Scientist: The target is OrfD from Brachyspira hyodysenteriae: MYLPIAEKKKQQLIAKYNIEKEIIALENVILNKPSIIETDQFYTINGHKFPIYKRSSSAIFSSNICLKDQLILFFIRCNDKVLFTDIKFEE

The starting antibody Fv, numbered sequentially along each chain: VH: QVQLVQSGSEVKKPGASVKVSCKASGYDFEDSIFSWVRQAPGQGLEWMGWILVYFDEAKYGNNLQGRVTVTTDTSTATAYMEVRSLTSDDTAVYYCARDDIDDDVEDDIVWGQGTLVTVSS VL: DVVMTQSPLSLPVTLGQPASISCRSSQSLEDSDGESELNWFQQRPGQSPRRLIYKASERASGVPDRFSGSGSGTTFTLKISRVEAEDVGIYYCMQSVQEHSTFGQGTKVEIK

Computed backbone of the complex, before any changes:
């Protein structure tokens, strides 16, 4: 699940850069593996602080192009669920 | 549009439990935060607890000493709040309120109509 | 727990005149991002509460611009620039900086 504002950013990036397959691949990496990169930031809901994690496209490979760290997903997690809070794509 | 309809008023004896329902109508149940607030007659508002529906994660106020449980049922789009070991001090109107989990969305909080719970011997 | 203290507790006002309500917290309400997690609610007679202000100064959707919030740290103010008859009710501040929120005692606004 994406936050509504993050879902909007995701759709804008798909329309502009045609990277839907890369986004889905990175989502699957995050959903199937423990997060390993904790940021110094928190997503706060009613005073409860969730550590924000990130994963870049360096976690996936494409035989046609290399995204390196261009695509980054930010997320929080609780009780075996993941909530995507932001998405960035660096040209 | 989200609408919250709460269960009807209840009369309970001391030592009993009460469970108030809050049925949400709309398509955003899983991206909801439900909060519960009560108001004793002639008194101010008292925050009781909240639940993140997507995570099934609840937090509670210290003043309730573990007597409160908040839950949800996604299949019926309903939030619940239970108070155990009732005393006359628990007589109040109980409100549910729904907010979006995304703090960047500027949607207003939606409130239920309130449920009067009366605890008398 | 963060204690929220409102002043005054009773505020008789004249229609068309400004009104001001103060809220003080026992601890800073600034989160790690520097934003103040302070909310203002209005409860009209016989109605459910309604949020007016969030993050100390942000007006909630559909709230008239005669309502404004200000303050930071431990001291906050709600102002009504010109009181209307529909503004009668009880106003509450509430902190959401901790996992368990707390309300102020309420300020009853009534027309003189």
């Amino acid at each position: 699940m994406y936050l509504p504002i993050a879902e909007k950013k995701k759709q804008q990036l798909i329309a502009k850069y045609n990277i839907e397959k890369e986004i889905i691949a990175l989502e699957n990496v995050i959903l199937n593996k423990p997060s390993i990169i904790e940021t110094d930031q928190f997503y706060t809901i009613n005073g409860h602080k969730f550590p924000i994690y990130k994963r870049s496209s360096s976690a996936i490979f494409s035989s046609n192009i290399c995204l390196k760290d261009q695509l980054i997903l930010f997320f929080i997690r609780c009780n075996d669920k993941v909530l995507f809070t932001d998405i960035k794509f660096e040209e | 549009q989200v609408q919250l309809v709460q269960s009807g008023s209840e009369v309970k004896k001391p030592g009993a439990s009460v469970k108030v329902s809050c049925k949400a109508s709309g398509y955003d149940f899983e991206d909801s935060i439900f909060s519960w607030v009560r108001q004793a007659p002639g008194q101010g508002l008292e925050w009781m607890g909240w639940i993140l529906v997507y995570f099934d994660e609840a937090k509670y106020g210290n003043n309730l000493q573990g007597r409160v449980t908040v839950t949800t049922d996604t299949s019926t789009a309903t939030a619940y709040m239970e108070v155990r070991s009732l005393t006359s001090d628990d007589t109040a109107v109980y409100y549910c309120a729904r907010d979006d989990i995304d703090d960047d969305v500027e949607d207003d909080i939606v409130w239920g109509q309130g449920t009067l719970v009366t605890v008398s011997s | 727990d963060v204690v929220m203290t409102q002043s005054p507790l009773s505020l008789p006002v004249t229609l068309g005149q400004p009104a001001s309500i103060s809220c003080r917290s026992s601890q800073s309400l600034e989160d790690s991002d520097g934003e103040s997690e302070l909310n203002w609610f209005q409860q009209r007679p016989g109605q459910s509460p309604r949020r007016l202000i969030y993050k100390a100064s942000e007006r909630a959707s559909g709230v008239p611009d005669r309502f404004s919030g200000s303050g930071s740290g431990t001291t906050f103010t709600l102002k009504i620039s010109r009181v209307e008859a529909e503004d009668v009710g009880i106003y509450y501040c509430m902190q959401s900086v901790q996992e368990h929120s707390t309300f102020g005692q309420g300020t009853k606004v009534e027309i003189k």

Colleague: All structures and outcomes here are model predictions, untested by experiment.

Scientist: What happens with heavy-chain W50T, Y54R and I101L?

Colleague: The variant ranks far worse. Originally, W50 rests against target I45, N46 and H48, Y54 against M1 and the K81–L83 strand, and I101 against I45 and L83. Disturbing all three may remove too much nonpolar surface, but no reliable pose emerges to show it.

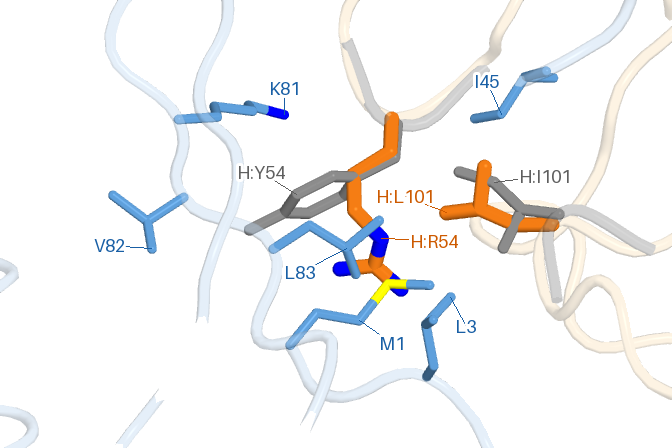
Heavy-chain Y54R and I101L laid onto the earlier pose near target I45 and K81–L83, with old side chains gray, new ones orange and target residues blue. Here and below, any dashes link polar atoms that lie close in one sampled model; the text counts only contacts that most of the models share.

Scientist: And heavy-chain L52I, Y54N and D103R?

Colleague: Far worse in rank too, with the pose uncertain. L52 normally meets target I45 and F50, and D103 meets Y43. Like the first variant, this removes the Y54 ring, a suspect but not an isolated cause.

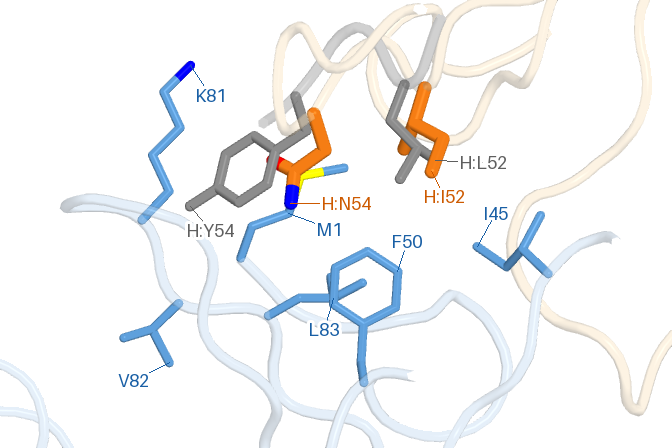
Heavy-chain Y54N and L52I near target M1, I45, F50 and K81–L83.

Scientist: What about heavy-chain D103Q alone?

Colleague: The ranking is essentially unchanged. The hydrogen bond to target Y43 survives, since it uses the binder's backbone. Glutamine also reaches target T44 and I45, while heavy-chain V105 leaves target P4.

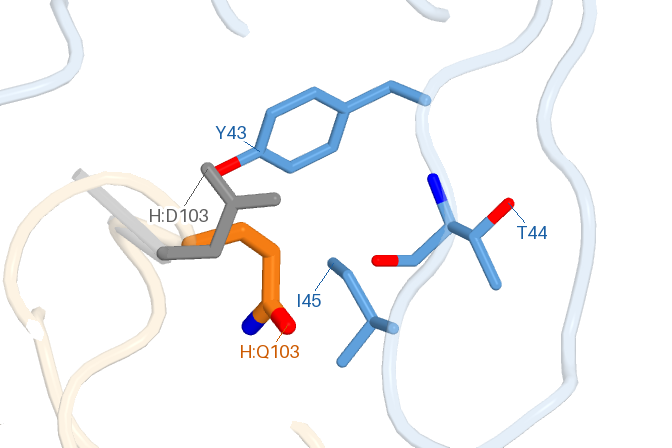
Heavy-chain D103Q beside target Y43, T44 and I45.

Scientist: Suppose the only swap is heavy-chain W50L.

Colleague: That is expected to hurt, and the pose becomes unreliable. Leucine is hydrophobic too, but probably cannot replace the broad ring spanning target I45, N46 and H48.

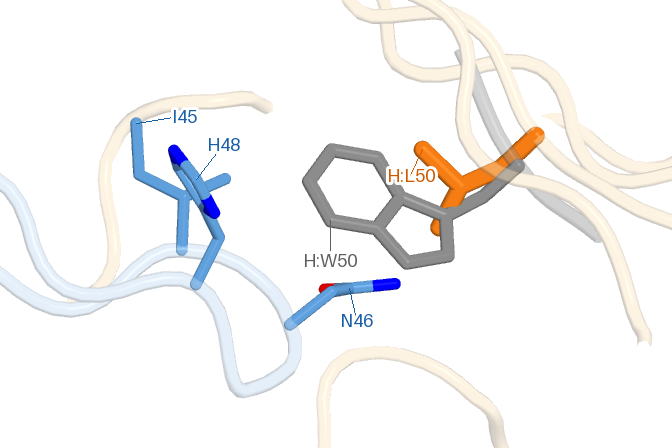
Heavy-chain W50L beside target I45, N46 and H48.

Scientist: How do heavy-chain W50Q, D56G, D103A and V105A fare?

Colleague: They rank worse, without a dependable pose. Losing W50 may be enough to explain it, though the swaps also trim side chains near target N79, Y43 and P4.

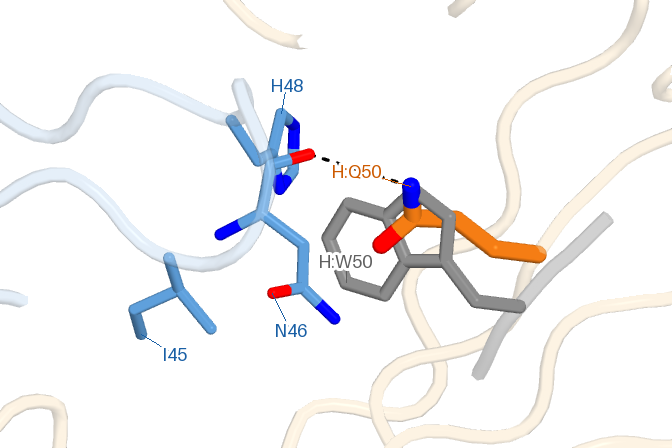
Heavy-chain W50Q near target I45, N46 and H48.

Scientist: What about heavy-chain F55L and V105L with light-chain S32D?

Colleague: The modelled interaction holds about level. L55 keeps target F50 and C78 but gives up the ring's packing with I76, K81 and L83, and L105 loses target P4. A new salt bridge from D32 to target K49 may compensate, as may a backbone hydrogen bond from heavy-chain D56 to target N79.

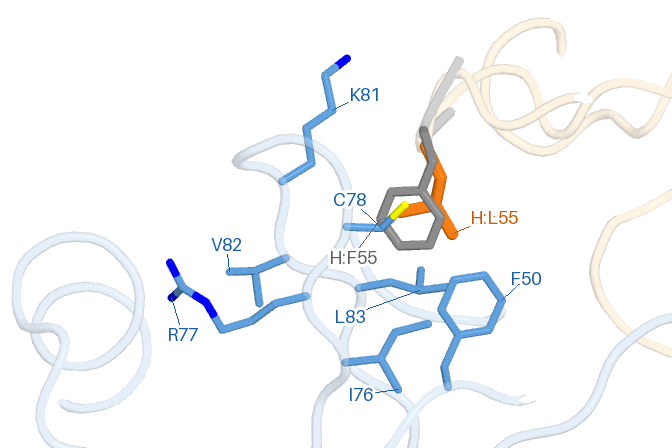
Heavy-chain F55L among target F50, I76–C78 and K81–L83.

Scientist: And heavy-chain L52Q, Y54N and F55I?

Colleague: The modelled interaction gets much weaker, and no pose is trustworthy. These CDR-H2 residues cover a largely hydrophobic patch including target I45, F50, I76 and L83. Removing both rings while adding polar amides plausibly suits it poorly.

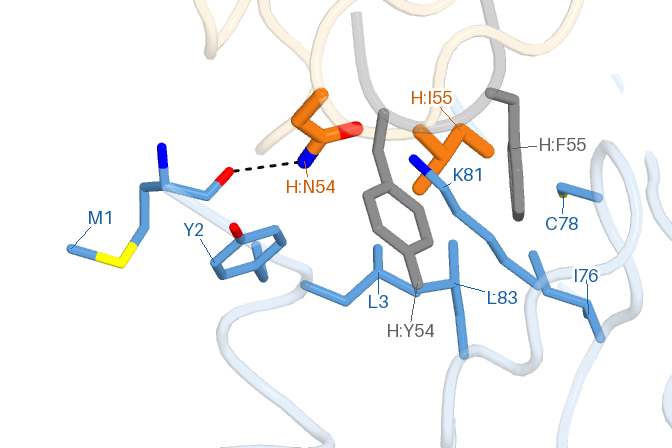
Heavy-chain F55I and Y54N near target M1–L3, I76, C78, K81 and L83.

Scientist: What does heavy-chain L52I do by itself?

Colleague: It ranks better and becomes the running best. Both isomers contact target I45 and F50, so the contacts don't explain the gain; isoleucine's branching may simply fit better. This also points to Y54N or D103R as the trouble in the earlier variant containing L52I.

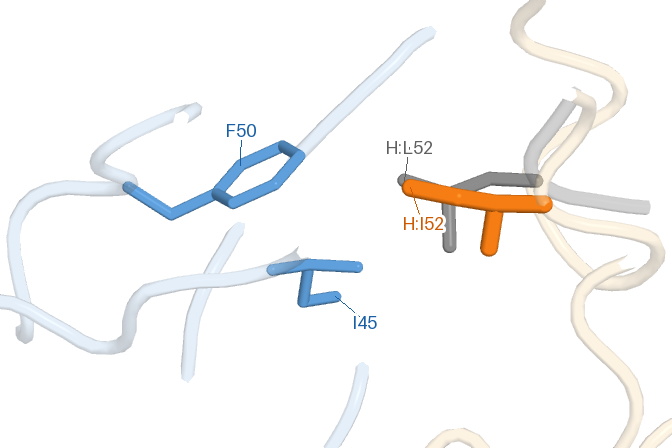
Heavy-chain L52I beside target I45 and F50.

Scientist: On that background, how about heavy-chain D102F with light-chain D31H and E99H?

Colleague: No real change in rank. F102 keeps target L3 and P4 but loses I5, including aspartate's hydrogen bond to its backbone. H99 still touches target H48, without glutamate's hydrogen bond. Light-chain H31 settles against target G47 and K49, perhaps offsetting those losses.

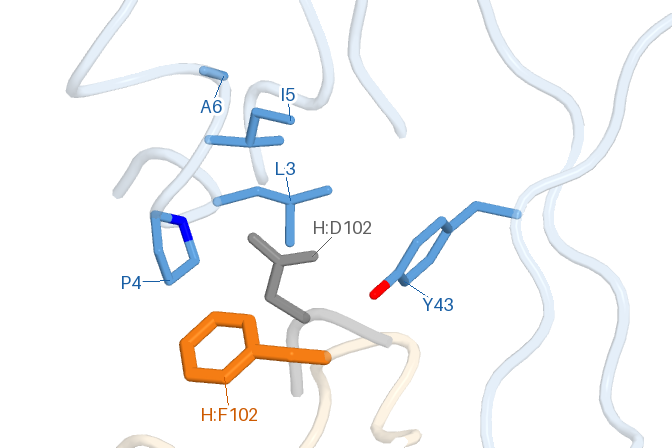
Heavy-chain D102F near target L3–A6 and Y43.

Scientist: And D31H in the heavy chain?

Colleague: It is expected to be neutral. Histidine lies against target M1 and P4, which aspartate only grazes, but that brings no clear benefit and the swap is not kept.

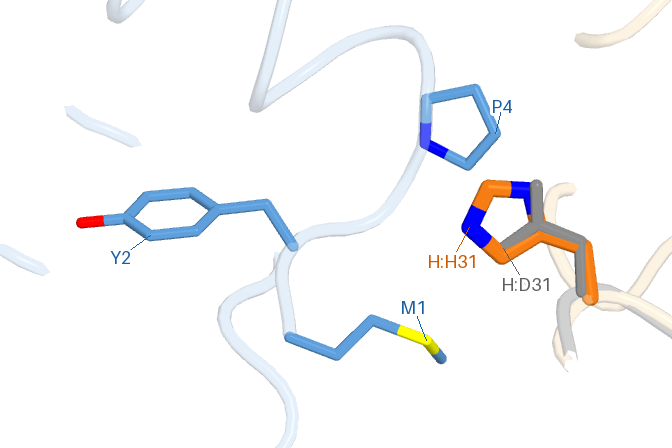
Heavy-chain D31H beside target M1, Y2 and P4.

Scientist: What comes of heavy-chain I52V?

Colleague: It is expected to reduce affinity. One carbon shorter, valine loses target F50 and only brushes I45. Since it branches as isoleucine does, the position seems to need reach as well as shape.

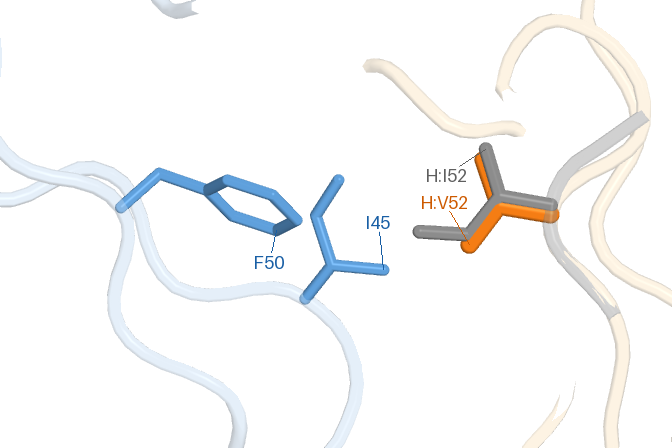
Heavy-chain I52V beside target I45 and F50.

Scientist: How about heavy-chain W50Y, F55L and D100L?

Colleague: That variant ranks worse. Y50 retains target N46 but not I45 or H48, L55 again covers less than phenylalanine, and L100 finds no lasting partner where aspartate skims target P4. F55L was tolerated in different company, so the W50 swap is a likely, though unproven, contributor.

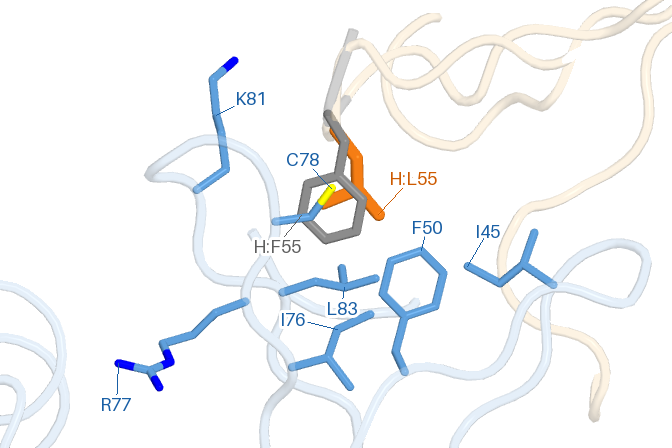
Heavy-chain F55L near target I45, F50, I76–C78, K81 and L83.

Scientist: What about heavy-chain I33V with light-chain Q98E and S101H?

Colleague: The modelled interaction gets stronger, and all three join the running best. Where serine has no stable contact, H101 rests on target N46 and hydrogen-bonds to its backbone. E98, like glutamine, only skims target N46 and G47, while heavy-chain V33 and W50 ease off target I45. The histidine is a plausible source of the gain, but no variant separates it.

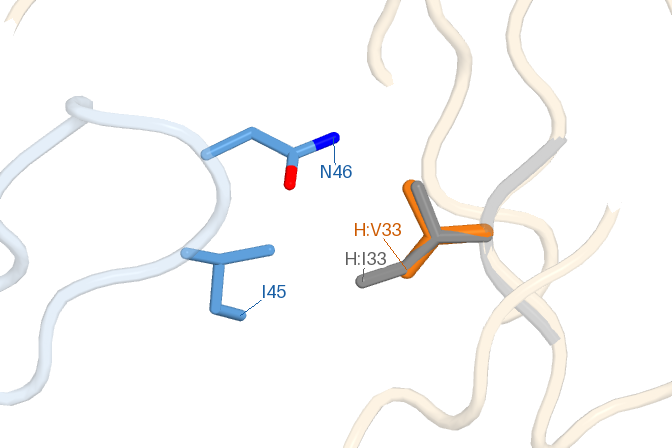
Heavy-chain I33V beside target I45 and N46.

Scientist: What does heavy-chain D31H do in this setting?

Colleague: The ranking again stays about level. Histidine makes the same fuller contact with target M1 and P4, and the running best keeps aspartate.

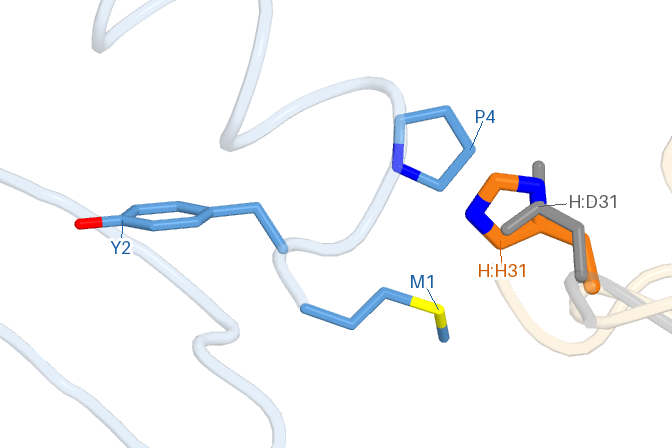
Heavy-chain D31H near target M1, Y2 and P4.

Scientist: And heavy-chain S35E, Y54F and D102R with light-chain E99Q?

Colleague: Together they are expected to hurt. F54 preserves the ring's packing but lacks the hydroxyl that bonds to the backbone of target V82. R102 keeps only target P4, losing L3 and the hydrogen bond to I5. Those losses seem to outweigh a new hydrogen bond from E35 to target N46, while Q99 holds target H48 as glutamate does.

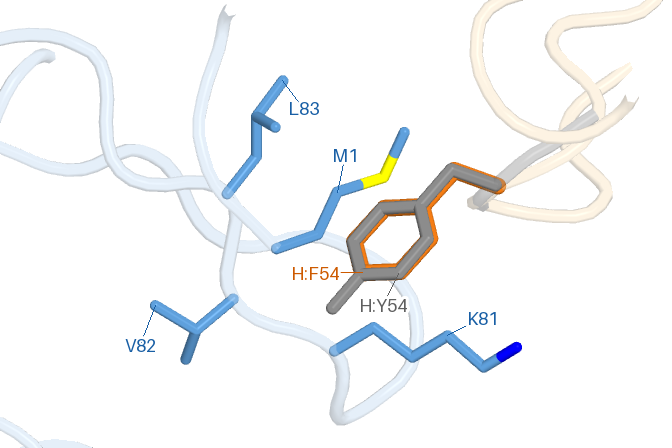
Heavy-chain Y54F beside target M1 and K81–L83.

Scientist: How do heavy-chain D31H, D56E and E57F do with light-chain S96N?

Colleague: They are expected to enhance affinity, and all enter the running best. E56 forms a salt bridge with target K81, whereas the shorter aspartate only grazes N79. F57 trades a hydrogen bond to target N79 for packing across H48 and F50, and keeps C78. H31 now also bonds to the backbone of target Y2, while N96 remains marginal near target N46 and G47. With D31H neutral alone, I suspect the two CDR-H2 swaps, though neither is isolated.

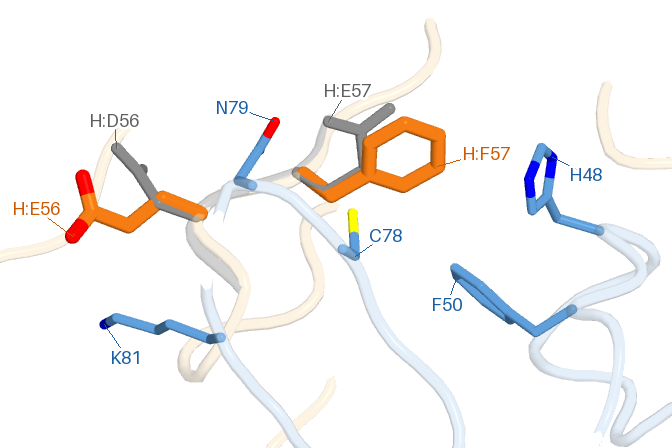
Heavy-chain E57F and D56E near target H48, F50, C78, N79 and K81.

Scientist: What about heavy-chain I52L and E56Y with light-chain S32Q?

Colleague: The modelled interaction gets weaker. Uncharged Y56 loses the salt bridge to target K81, and L52, though still touching target I45 and F50, undoes a helpful swap. Q32 gains a hydrogen bond to the backbone of target F42, apparently too little in return.

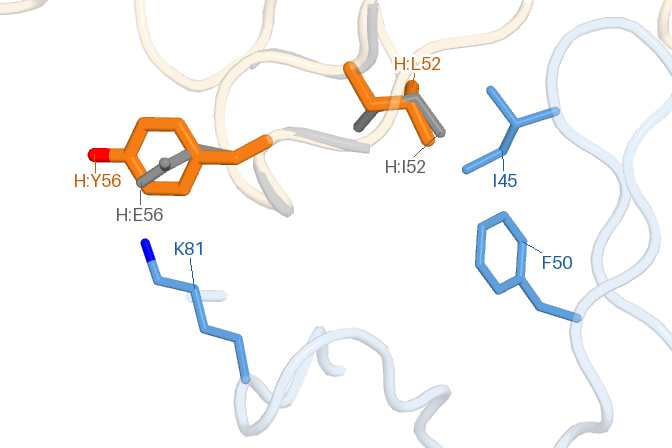
Heavy-chain I52L and E56Y near target I45, F50 and K81.

Scientist: Which design is best overall?

Colleague: The one carrying heavy-chain D31H, I33V, L52I, D56E and E57F with light-chain S96N, Q98E and S101H. It ranks far better than the start, and its interface is predicted with confidence.

Its sequence is: VH: QVQLVQSGSEVKKPGASVKVSCKASGYDFEHSVFSWVRQAPGQGLEWMGWIIVYFEFAKYGNNLQGRVTVTTDTSTATAYMEVRSLTSDDTAVYYCARDDIDDDVEDDIVWGQGTLVTVSS VL: DVVMTQSPLSLPVTLGQPASISCRSSQSLEDSDGESELNWFQQRPGQSPRRLIYKASERASGVPDRFSGSGSGTTFTLKISRVEAEDVGIYYCMQNVEEHHTFGQGTKVEIK

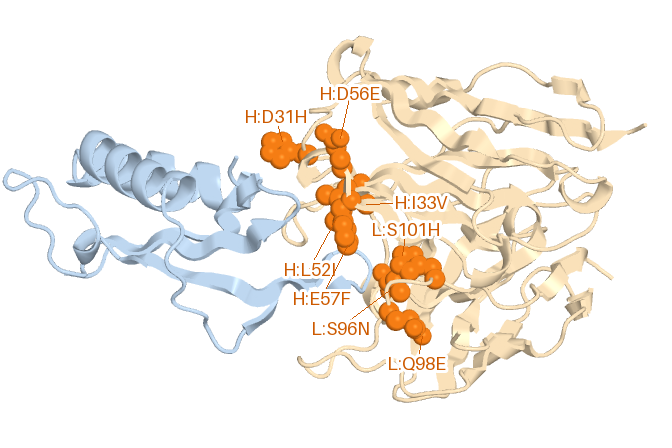
The whole final complex, with the target pale blue, the binder pale orange and side chains that differ from the start as orange spheres.

Scientist: So what does this target want from a binder?

Colleague: The predictions favor a hydrophobic, aromatic CDR-H2. That means heavy-chain W50 against target N46 and H48, I52 against I45 and F50, Y54 along K81–L83 with its hydroxyl intact, and phenylalanines at 55 and 57 around F50 and C78. In CDR-H3, I101 covers target I45 and L83, while position 103 bonds through its backbone and tolerates glutamine.

Polar side chains with a definite partner complete the favored design: heavy-chain E56 for target K81, heavy-chain D102 for the backbone of target I5, light-chain E99 for target H48 and light-chain H101 for target N46. Support for these comes from combined swaps, so each is less certain.

The predictions argue against shrinking heavy-chain W50 or I52 and, more tentatively, against replacing Y54 or removing the charge at 56. Extra contact alone, as with heavy-chain D103Q or D31H, need not improve predicted binding.